# Tuning a minibinder against an Ohr peroxiredoxin

The starting design is a 91-residue helical minibinder that lays its third and fourth helices against strands and loops of an Ohr subfamily peroxiredoxin from Novosphingobium sp. ST904. Every structure and effect described here comes from prediction, with no binding measured.

Target: MAPRYDAQVTALGGRDGAALSSDGRLRVEMTDQPRRKGADPSGISPEHLFAAGFATSFLAAIYMAAAACRKTLAADSNVTATLSNRPRNEGGATLDLSIDLPNFSTVEAAALVERAREYCLFIEAMQDKIDIGFDIA

Starting design: HRLLEEIYEKLLGILERANTPETVREAAEELAEIEEELKRSGVGSEVEKEVLSLTTGAIRSVRTSKDEEMAVGKVRVFIEQAIRALEEALR

Folding the sequences together gives this model.
């Protein structure tokens, strides 16, 4: 059973600042760096945090779906979230989730993903606002 | 611990080199050797099981990722996590 979750994060300093949780468990440094080769890879953007939140939340939802079906995910099961920007006349922001569940067939994985979409609050909140793609590896 | 130290050093070297689609594909061959080495050691510690799963995931990522950029990124994630697990165990 997933615990009830509550988090509070404050950002300071704009694009070259920090975001810190009230309980001290999260501190990220923000760098306004262009996405190009040679940039300092330690830089982090709001998009990194959004993608991390979607990837981890959806993987957790898959674990819930598997448990509901009395199934176990392989230890290397993973979700990769890719955020993309589009011109506003092409649909705006998109989210693509690549799901890899090694111990399931494509059909079984698709069924678990479909069930997981019902458990993930982020997906429910965003599905009518942005284009969300699901790719089963 | 001698096997784990050997694997640790190999993974550090692989991570340093695995930065492009080409070097990631080369890394998969080296990772396959590590995977076989772990399997031959038999049912080992929890860290050996974890590292085996992570090396398998890295190799699989080369074949299963949507594109080459994702493959490079995912392979590096699996290797970094395996390195972290080994660092904890060898501490």
């Amino acid at each position: 059973m997933a615990p009830r979750y509550d988090a509070q994060v404050t950002a300071l300093g704009g694009r070259d600042g920090a975001a810190l949780s009230s309980d001290g468990r999260l501190r990220v440094e923000m760098t306004d760096q262009p996405r190009r080769k040679g940039a300092d890879p330690s830089g982090i953007s709001p998009e990194h945090l959004f993608a991390a939140g979607f990837a981890t939340s959806f993987l957790a939802a898959i674990y819930m779906a598997a448990a509901a079906c009395r199934k176990t995910l392989a230890a290397d099961s993973n979700v990769t979230a890719t955020l993309s920007n589009r011109p506003r006349n092409e649909g705006g922001a998109t989210l693509d989730l690549s799901i890899d569940l090694p111990n399931f067939s494509t059909v079984e994985a698709a069924a678990l993903v479909e069930r997981a979409r019902e458990y993930c609050l982020f997906i429910e909140a965003m599905q009518d606002k942005i284009d969300i793609g699901f790719d089963i590896a | 611990h001698r096997l784990l130290e050997e694997i640790y050093e190999k993974l550090l070297g692989i991570l340093e080199r695995a930065n492009t689609p080409e070097t990631v594909r080369e890394a998969a061959e080296e990772l396959a050797e590590i995977e076989e080495e772990l399997k031959r050691s038999g049912v080992g510690s929890e860290v050996e099981k974890e590292v085996l799963s992570l090396t398998t995931g890295a190799i699989r990522s080369v074949r299963t990722s949507k594109d080459e950029e994702m493959a490079v990124g995912k392979v590096r994630v699996f290797i970094e996590q395996a390195i972290r697990a080994l660092e904890e165990a060898l501490r």

On helix 3, the binder's R60 forms a salt bridge with target D100 and rests against P102. On helix 4, M70 lies on target T80 and S98, K74 hydrogen-bonds to target N78, and F78 covers target D76 and N78. Each mutant is built from, and compared with, the best design so far, called the working design. All swaps are in the binder.

## 1. What do T56->S, M70->K and F78->L do?

T56, on helix 3, grazes target D76, while M70 and F78 supply helix 4's nonpolar contacts.

Result: The mutant is predicted to bind far more weakly, and no reliable complex emerges. Putting a charge where methionine lay across the target's strands may be costly, though the swaps are not separated.

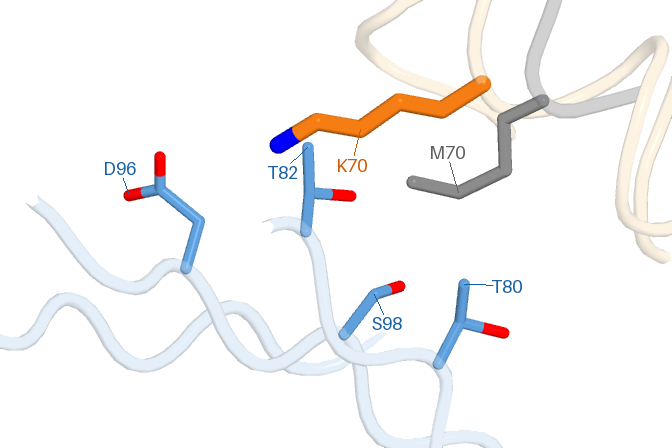
M70->K near target T80, T82, D96 and S98, with the old side chain gray, the new one orange and target residues blue. Only one of the repeated predictions is pictured each time, with dashes for its possible hydrogen bonds; the text follows the consensus of the predictions, so the two can differ.

## 2. How do S53->R, K66->R and F78->R fare?

S53, on helix 3, brushes target A75 and D76, and loop residue K66 skims target D96 and D135. F78 covers target D76 and N78.

Result: These swaps are predicted to impair binding severely, leaving the binder's placement uncertain. Arginine can pair with aspartate, but these long side chains may not fit here.

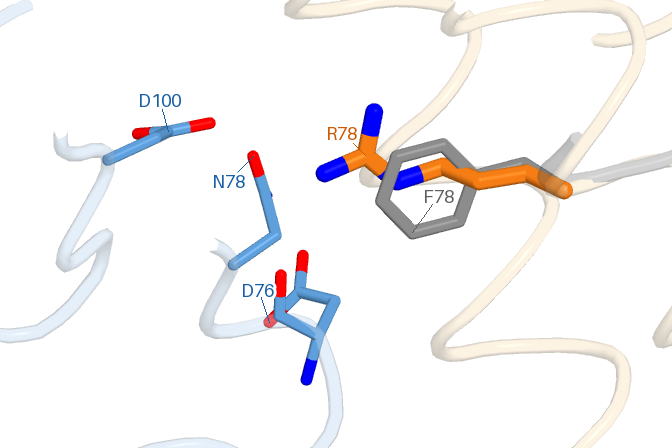
F78->R overlaid on the earlier pose, near target D76, N78 and D100.

## 3. What about S53->Q with E69->D?

S53 only just reaches target A75 and D76. E69, on helix 4, makes no lasting contact.

Result: The pair is predicted to improve binding, and the mutant becomes the working design. Q53 rests on target A75 and hydrogen-bonds to its backbone, and binder L54 now meets A75 and D76, although M70 loses target S98. D69 stays clear. Glutamine's longer reach is a plausible cause, but it is not tested alone.

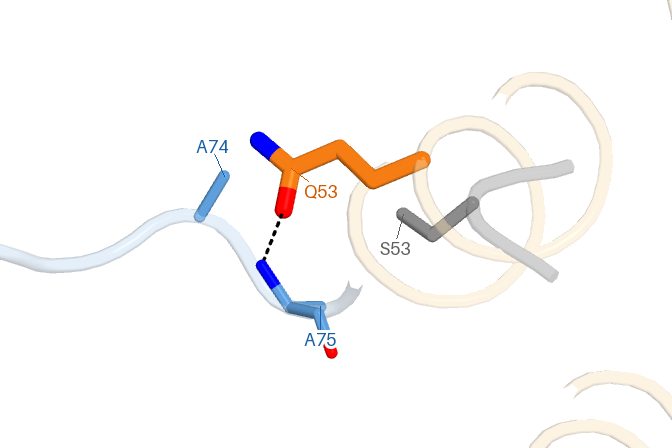
S53->Q beside target A74 and A75.

## 4. What follows from E50->R, G57->F and R60->F?

All three sit on helix 3. E50 grazes target A75, G57 grazes D76, and R60 now bridges both D76 and D100 while touching P102.

Result: The mutant is far inferior by the score, with no dependable docking. Phenylalanine cannot replace R60's salt bridges, and a ring at 57 probably crowds the target loop.

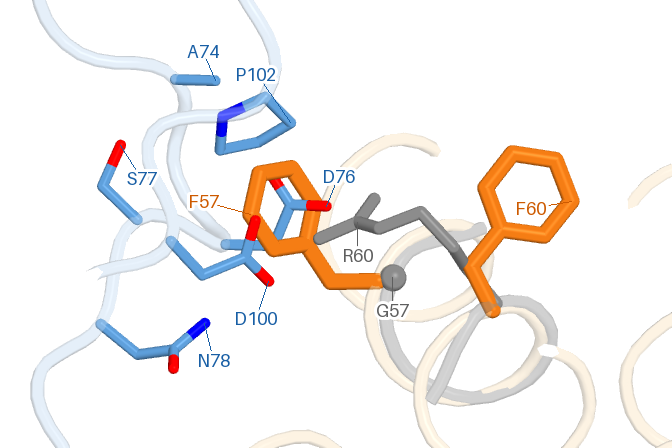
G57->F and R60->F overlaid on the earlier pose, near target D76, D100 and P102.

## 5. What do G13->S, E68->D and F78->L change?

G13 (helix 1) and E68 (helix 4) make no lasting contact. F78 lies over target D76 and N78.

Result: This mutant is predicted to bind more tightly and becomes the working design. L78 keeps target D76 but loses N78, M70 regains target S98, and S13 and D68 stay out of contact. Any of the three could be responsible. Still, the ring is dispensable, which suggests that leucine was not mutant 1's main problem.

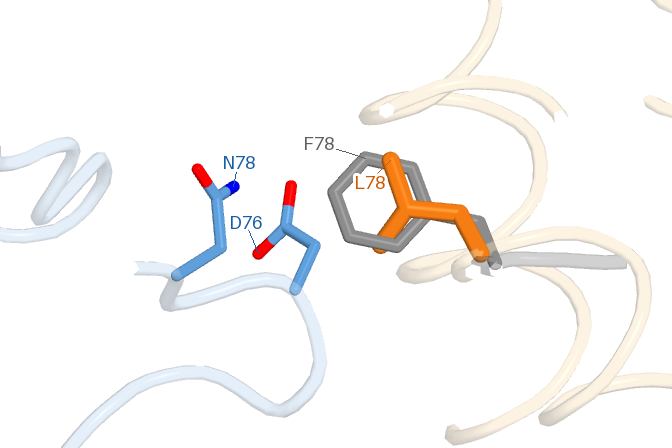
F78->L beside target D76 and N78.

## 6. How do Q53->M, K66->L and K74->R perform?

Q53 rests on target A74 and A75, and K66 brushes D135. Binder K74 now touches target N78 and forms a salt bridge with D100.

Result: Predicted binding is much weaker, and the complex is unresolved. Methionine lacks glutamine's hydrogen-bonding amide, leucine removes a charge near D135, and arginine keeps the charge at 74 but changes its shape. Each could contribute.

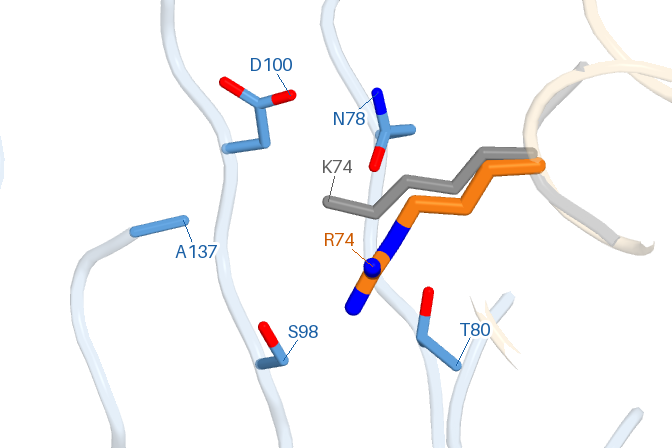
K74->R overlaid on the earlier pose, near target N78, T80, S98 and D100.

## 7. What happens with E6->D, G44->S and L78->M?

E6 (helix 1) and G44 (a loop) are off the interface, while L78 touches target D76.

Result: Predicted binding is about unchanged, so the working design stays. M78 touches D76 as leucine does, and the other two remain out of contact. Either medium-sized nonpolar side chain seems to serve.

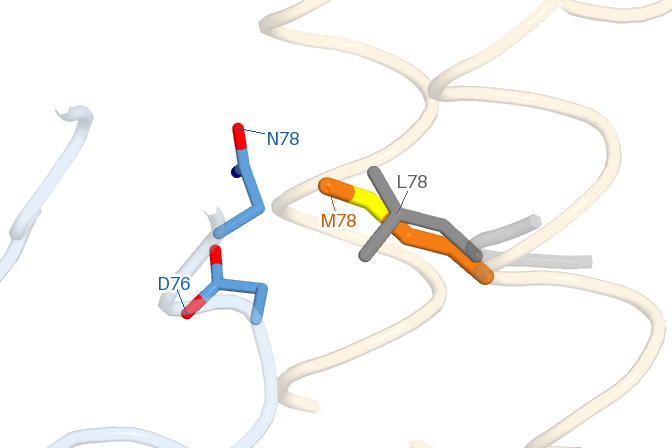
L78->M beside target D76 and N78.

## 8. What is the effect of E16->A, A32->K and L52->G?

These residues sit on helices 1, 2 and 3, respectively, and none holds a contact with the target.

Result: The swaps are predicted to impair binding sharply. The new residues make no contacts either, and binder K74 loses target N78, which hardly explains so large a drop. Glycine at 52 may loosen helix 3, since it favors flexibility and removes leucine's packing.

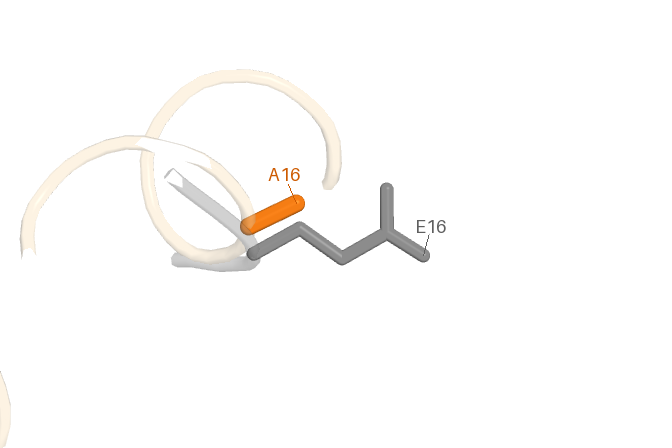
E16->A, with no target residue close enough to draw.

## 9. Where do R60->D, M70->N and K74->M lead?

R60 pairs with target D76 and D100, M70 lies on T80 and S98, and K74 meets N78 and D100.

Result: The mutant is predicted to bind much more weakly, with no trustworthy arrangement. Both positive partners of D100 are gone, and D60 would probably repel the target's aspartates. Asparagine also offers less nonpolar surface than methionine.

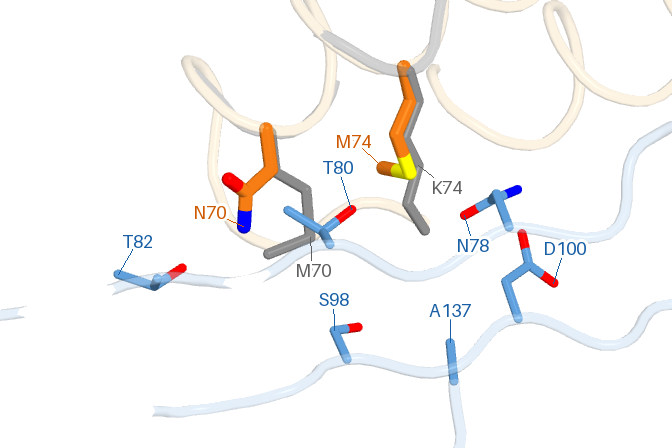
K74->M and M70->N overlaid on the earlier pose, near target N78, T80, S98 and D100.

## 10. What comes of Q53->Y, R60->Y and K74->L?

Q53 sits against target A74 and A75, while R60 and K74 share target D100.

Result: By the score this mutant is greatly inferior, and its position is unclear. D100 again loses both salt bridges, this time with no added negative charge, so losing the pairing may be damaging enough. A bulky Y53 could add to it.

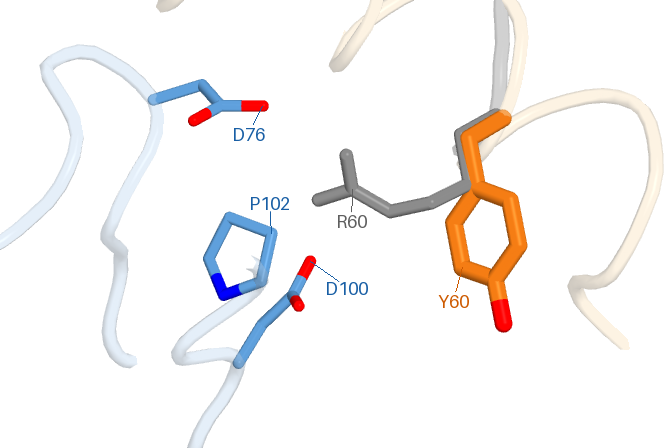
R60->Y overlaid on the earlier pose, near target D76, D100 and P102.

## 11. How about E5->R and A71->F?

Neither E5, on helix 1, nor A71, on helix 4, keeps in touch with the target.

Result: The pair is predicted to impair binding and is dropped. Neither new residue gains a contact, so the interface offers no explanation. A large ring next to M70 might disturb the binder's own packing.

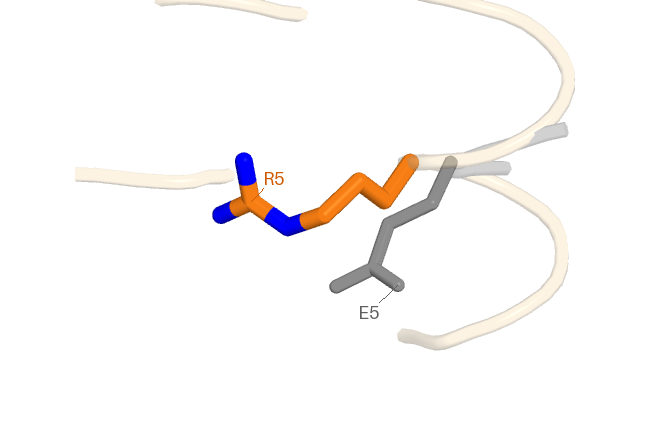
E5->R, with no target residue within drawing range.

## 12. What do S65->A and R91->A do?

S65 lies in the loop between helices 3 and 4, and R91 ends the chain. Both are free of lasting target contacts.

Result: The mutant is about level by the score and is not kept. The alanines also stay clear, suggesting that neither original side chain matters much here.

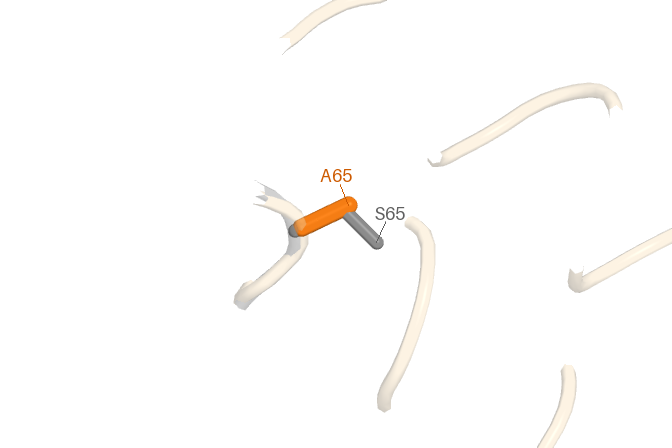
S65->A, with no target residue near enough to show.

## 13. How do E33->P, E37->Q and V62->P fare?

E33 and E37 sit on helix 2, and V62 lies late in helix 3. None engages the target.

Result: Tighter binding is predicted, making this the working design. The new residues add no contacts and binder K74 loses target N78, so the contacts do not explain the gain. Prolines usually disrupt helices, and these might reshape the scaffold usefully, but that is speculation.

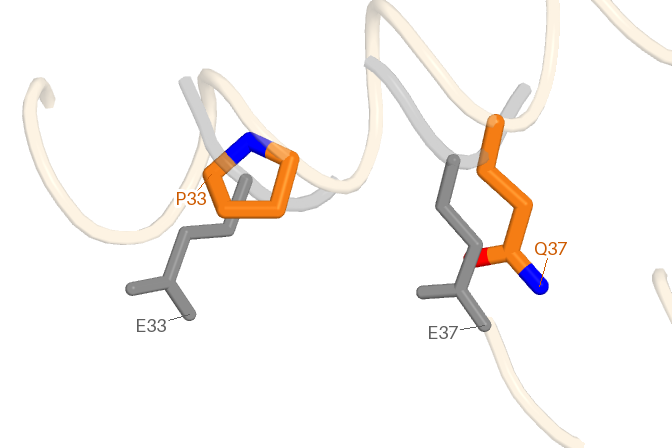
E33->P and E37->Q, with no target residue close enough to draw.

## 14. What happens with Q53->L and R60->I?

Q53 touches target A74 and A75 and hydrogen-bonds to the A75 backbone. R60 bridges D76 and D100 beside P102.

Result: The swaps are predicted to impair binding greatly, and no credible complex forms. These purely nonpolar side chains can supply neither the hydrogen bond nor the salt bridges, which is the likely cost.

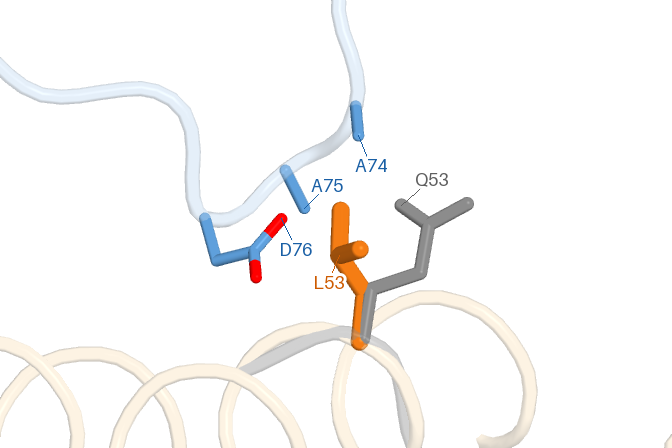
Q53->L overlaid on the earlier pose, near target A74, A75 and D76.

## 15. What follows from L54->D, T56->D and R60->K?

Along helix 3, L54 rests on target A75, T56 grazes D76, and R60 pairs with D76 and D100.

Result: Far weaker binding is predicted, with the docking left in doubt. Two new aspartates near target D76 probably repel it. Lysine may also span two acids less well than arginine, though this mutant cannot settle that.

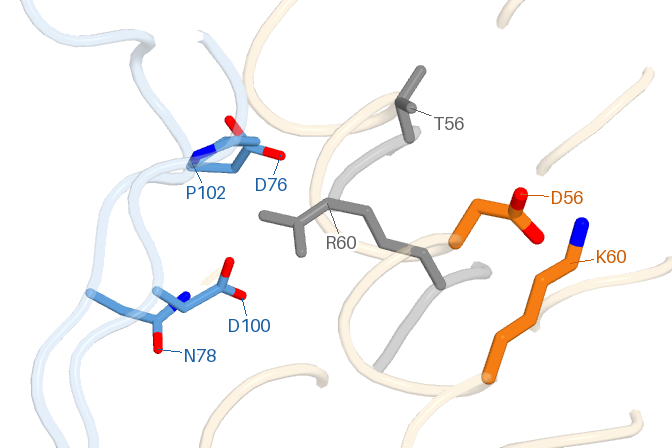
R60->K and T56->D overlaid on the earlier pose, near target D76, N78, D100 and P102.

## 16. What about E50->W with K74->Y?

E50, on helix 3, skims target A75. K74, on helix 4, forms a salt bridge with target D100.

Result: The mutant is far inferior by the score and finds no convincing fit. Tyrosine gives up the salt bridge, and either ring may be too bulky.

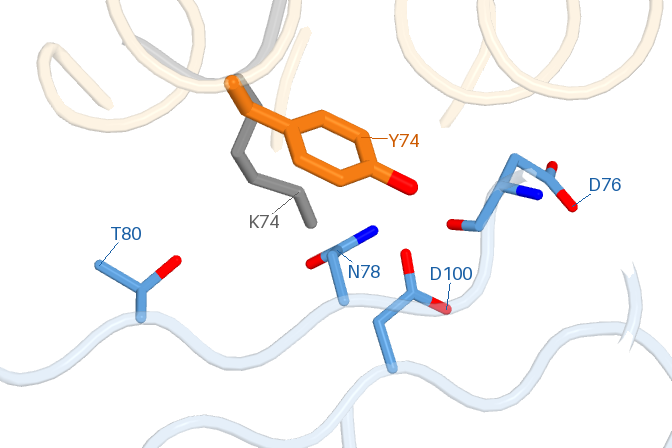
K74->Y overlaid on the earlier pose, near target D76, N78, T80 and D100.

## What this target wants

Mutant 13 is the best overall, carrying the swaps of mutants 3, 5 and 13. It is predicted to bind far more tightly than the start, through a confidently modelled interface.

Final design: HRLLEEIYEKLLSILERANTPETVREAAEELAPIEEQLKRSGVGSEVEKEVLQLTTGAIRSPRTSKDDDMAVGKVRVLIEQAIRALEEALR

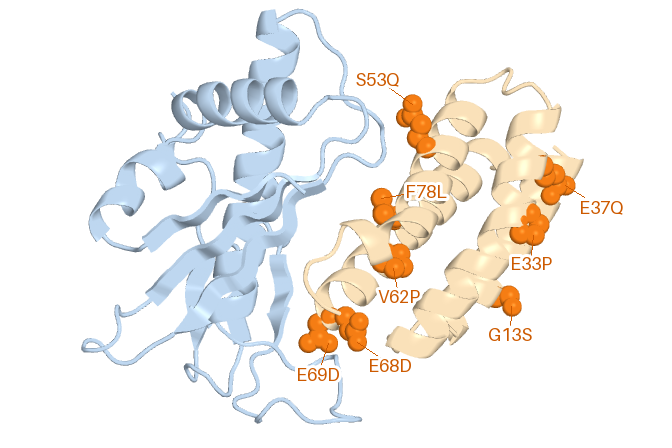
The final complex, with the target pale blue, the binder pale orange and side chains that differ from the start as orange spheres.

The predictions favor positive charges facing the target's aspartates: R60 for D76 and D100, K74 for D100, and K66, which in the final design forms a salt bridge with D135. Binder T64 also leans on D100. Every mutant that replaces R60 or K74 fares far worse, even when the charge is kept, although each carries other swaps too.

At the target's A74–D76 loop, the models favor glutamine at binder position 53 to hydrogen-bond with the A75 backbone, leucine at 54 to rest on A75, and glycine at 57, whose backbone hydrogen-bonds to D76. On helix 4, they favor methionine at 70 over target T80 and S98, and leucine or methionine at 78 against target D76.

They argue against new acids near D76, new aromatic rings along the interface, and charged or short polar residues at 70. Positions off the interface deserve care too, since swaps there move predicted binding in both directions.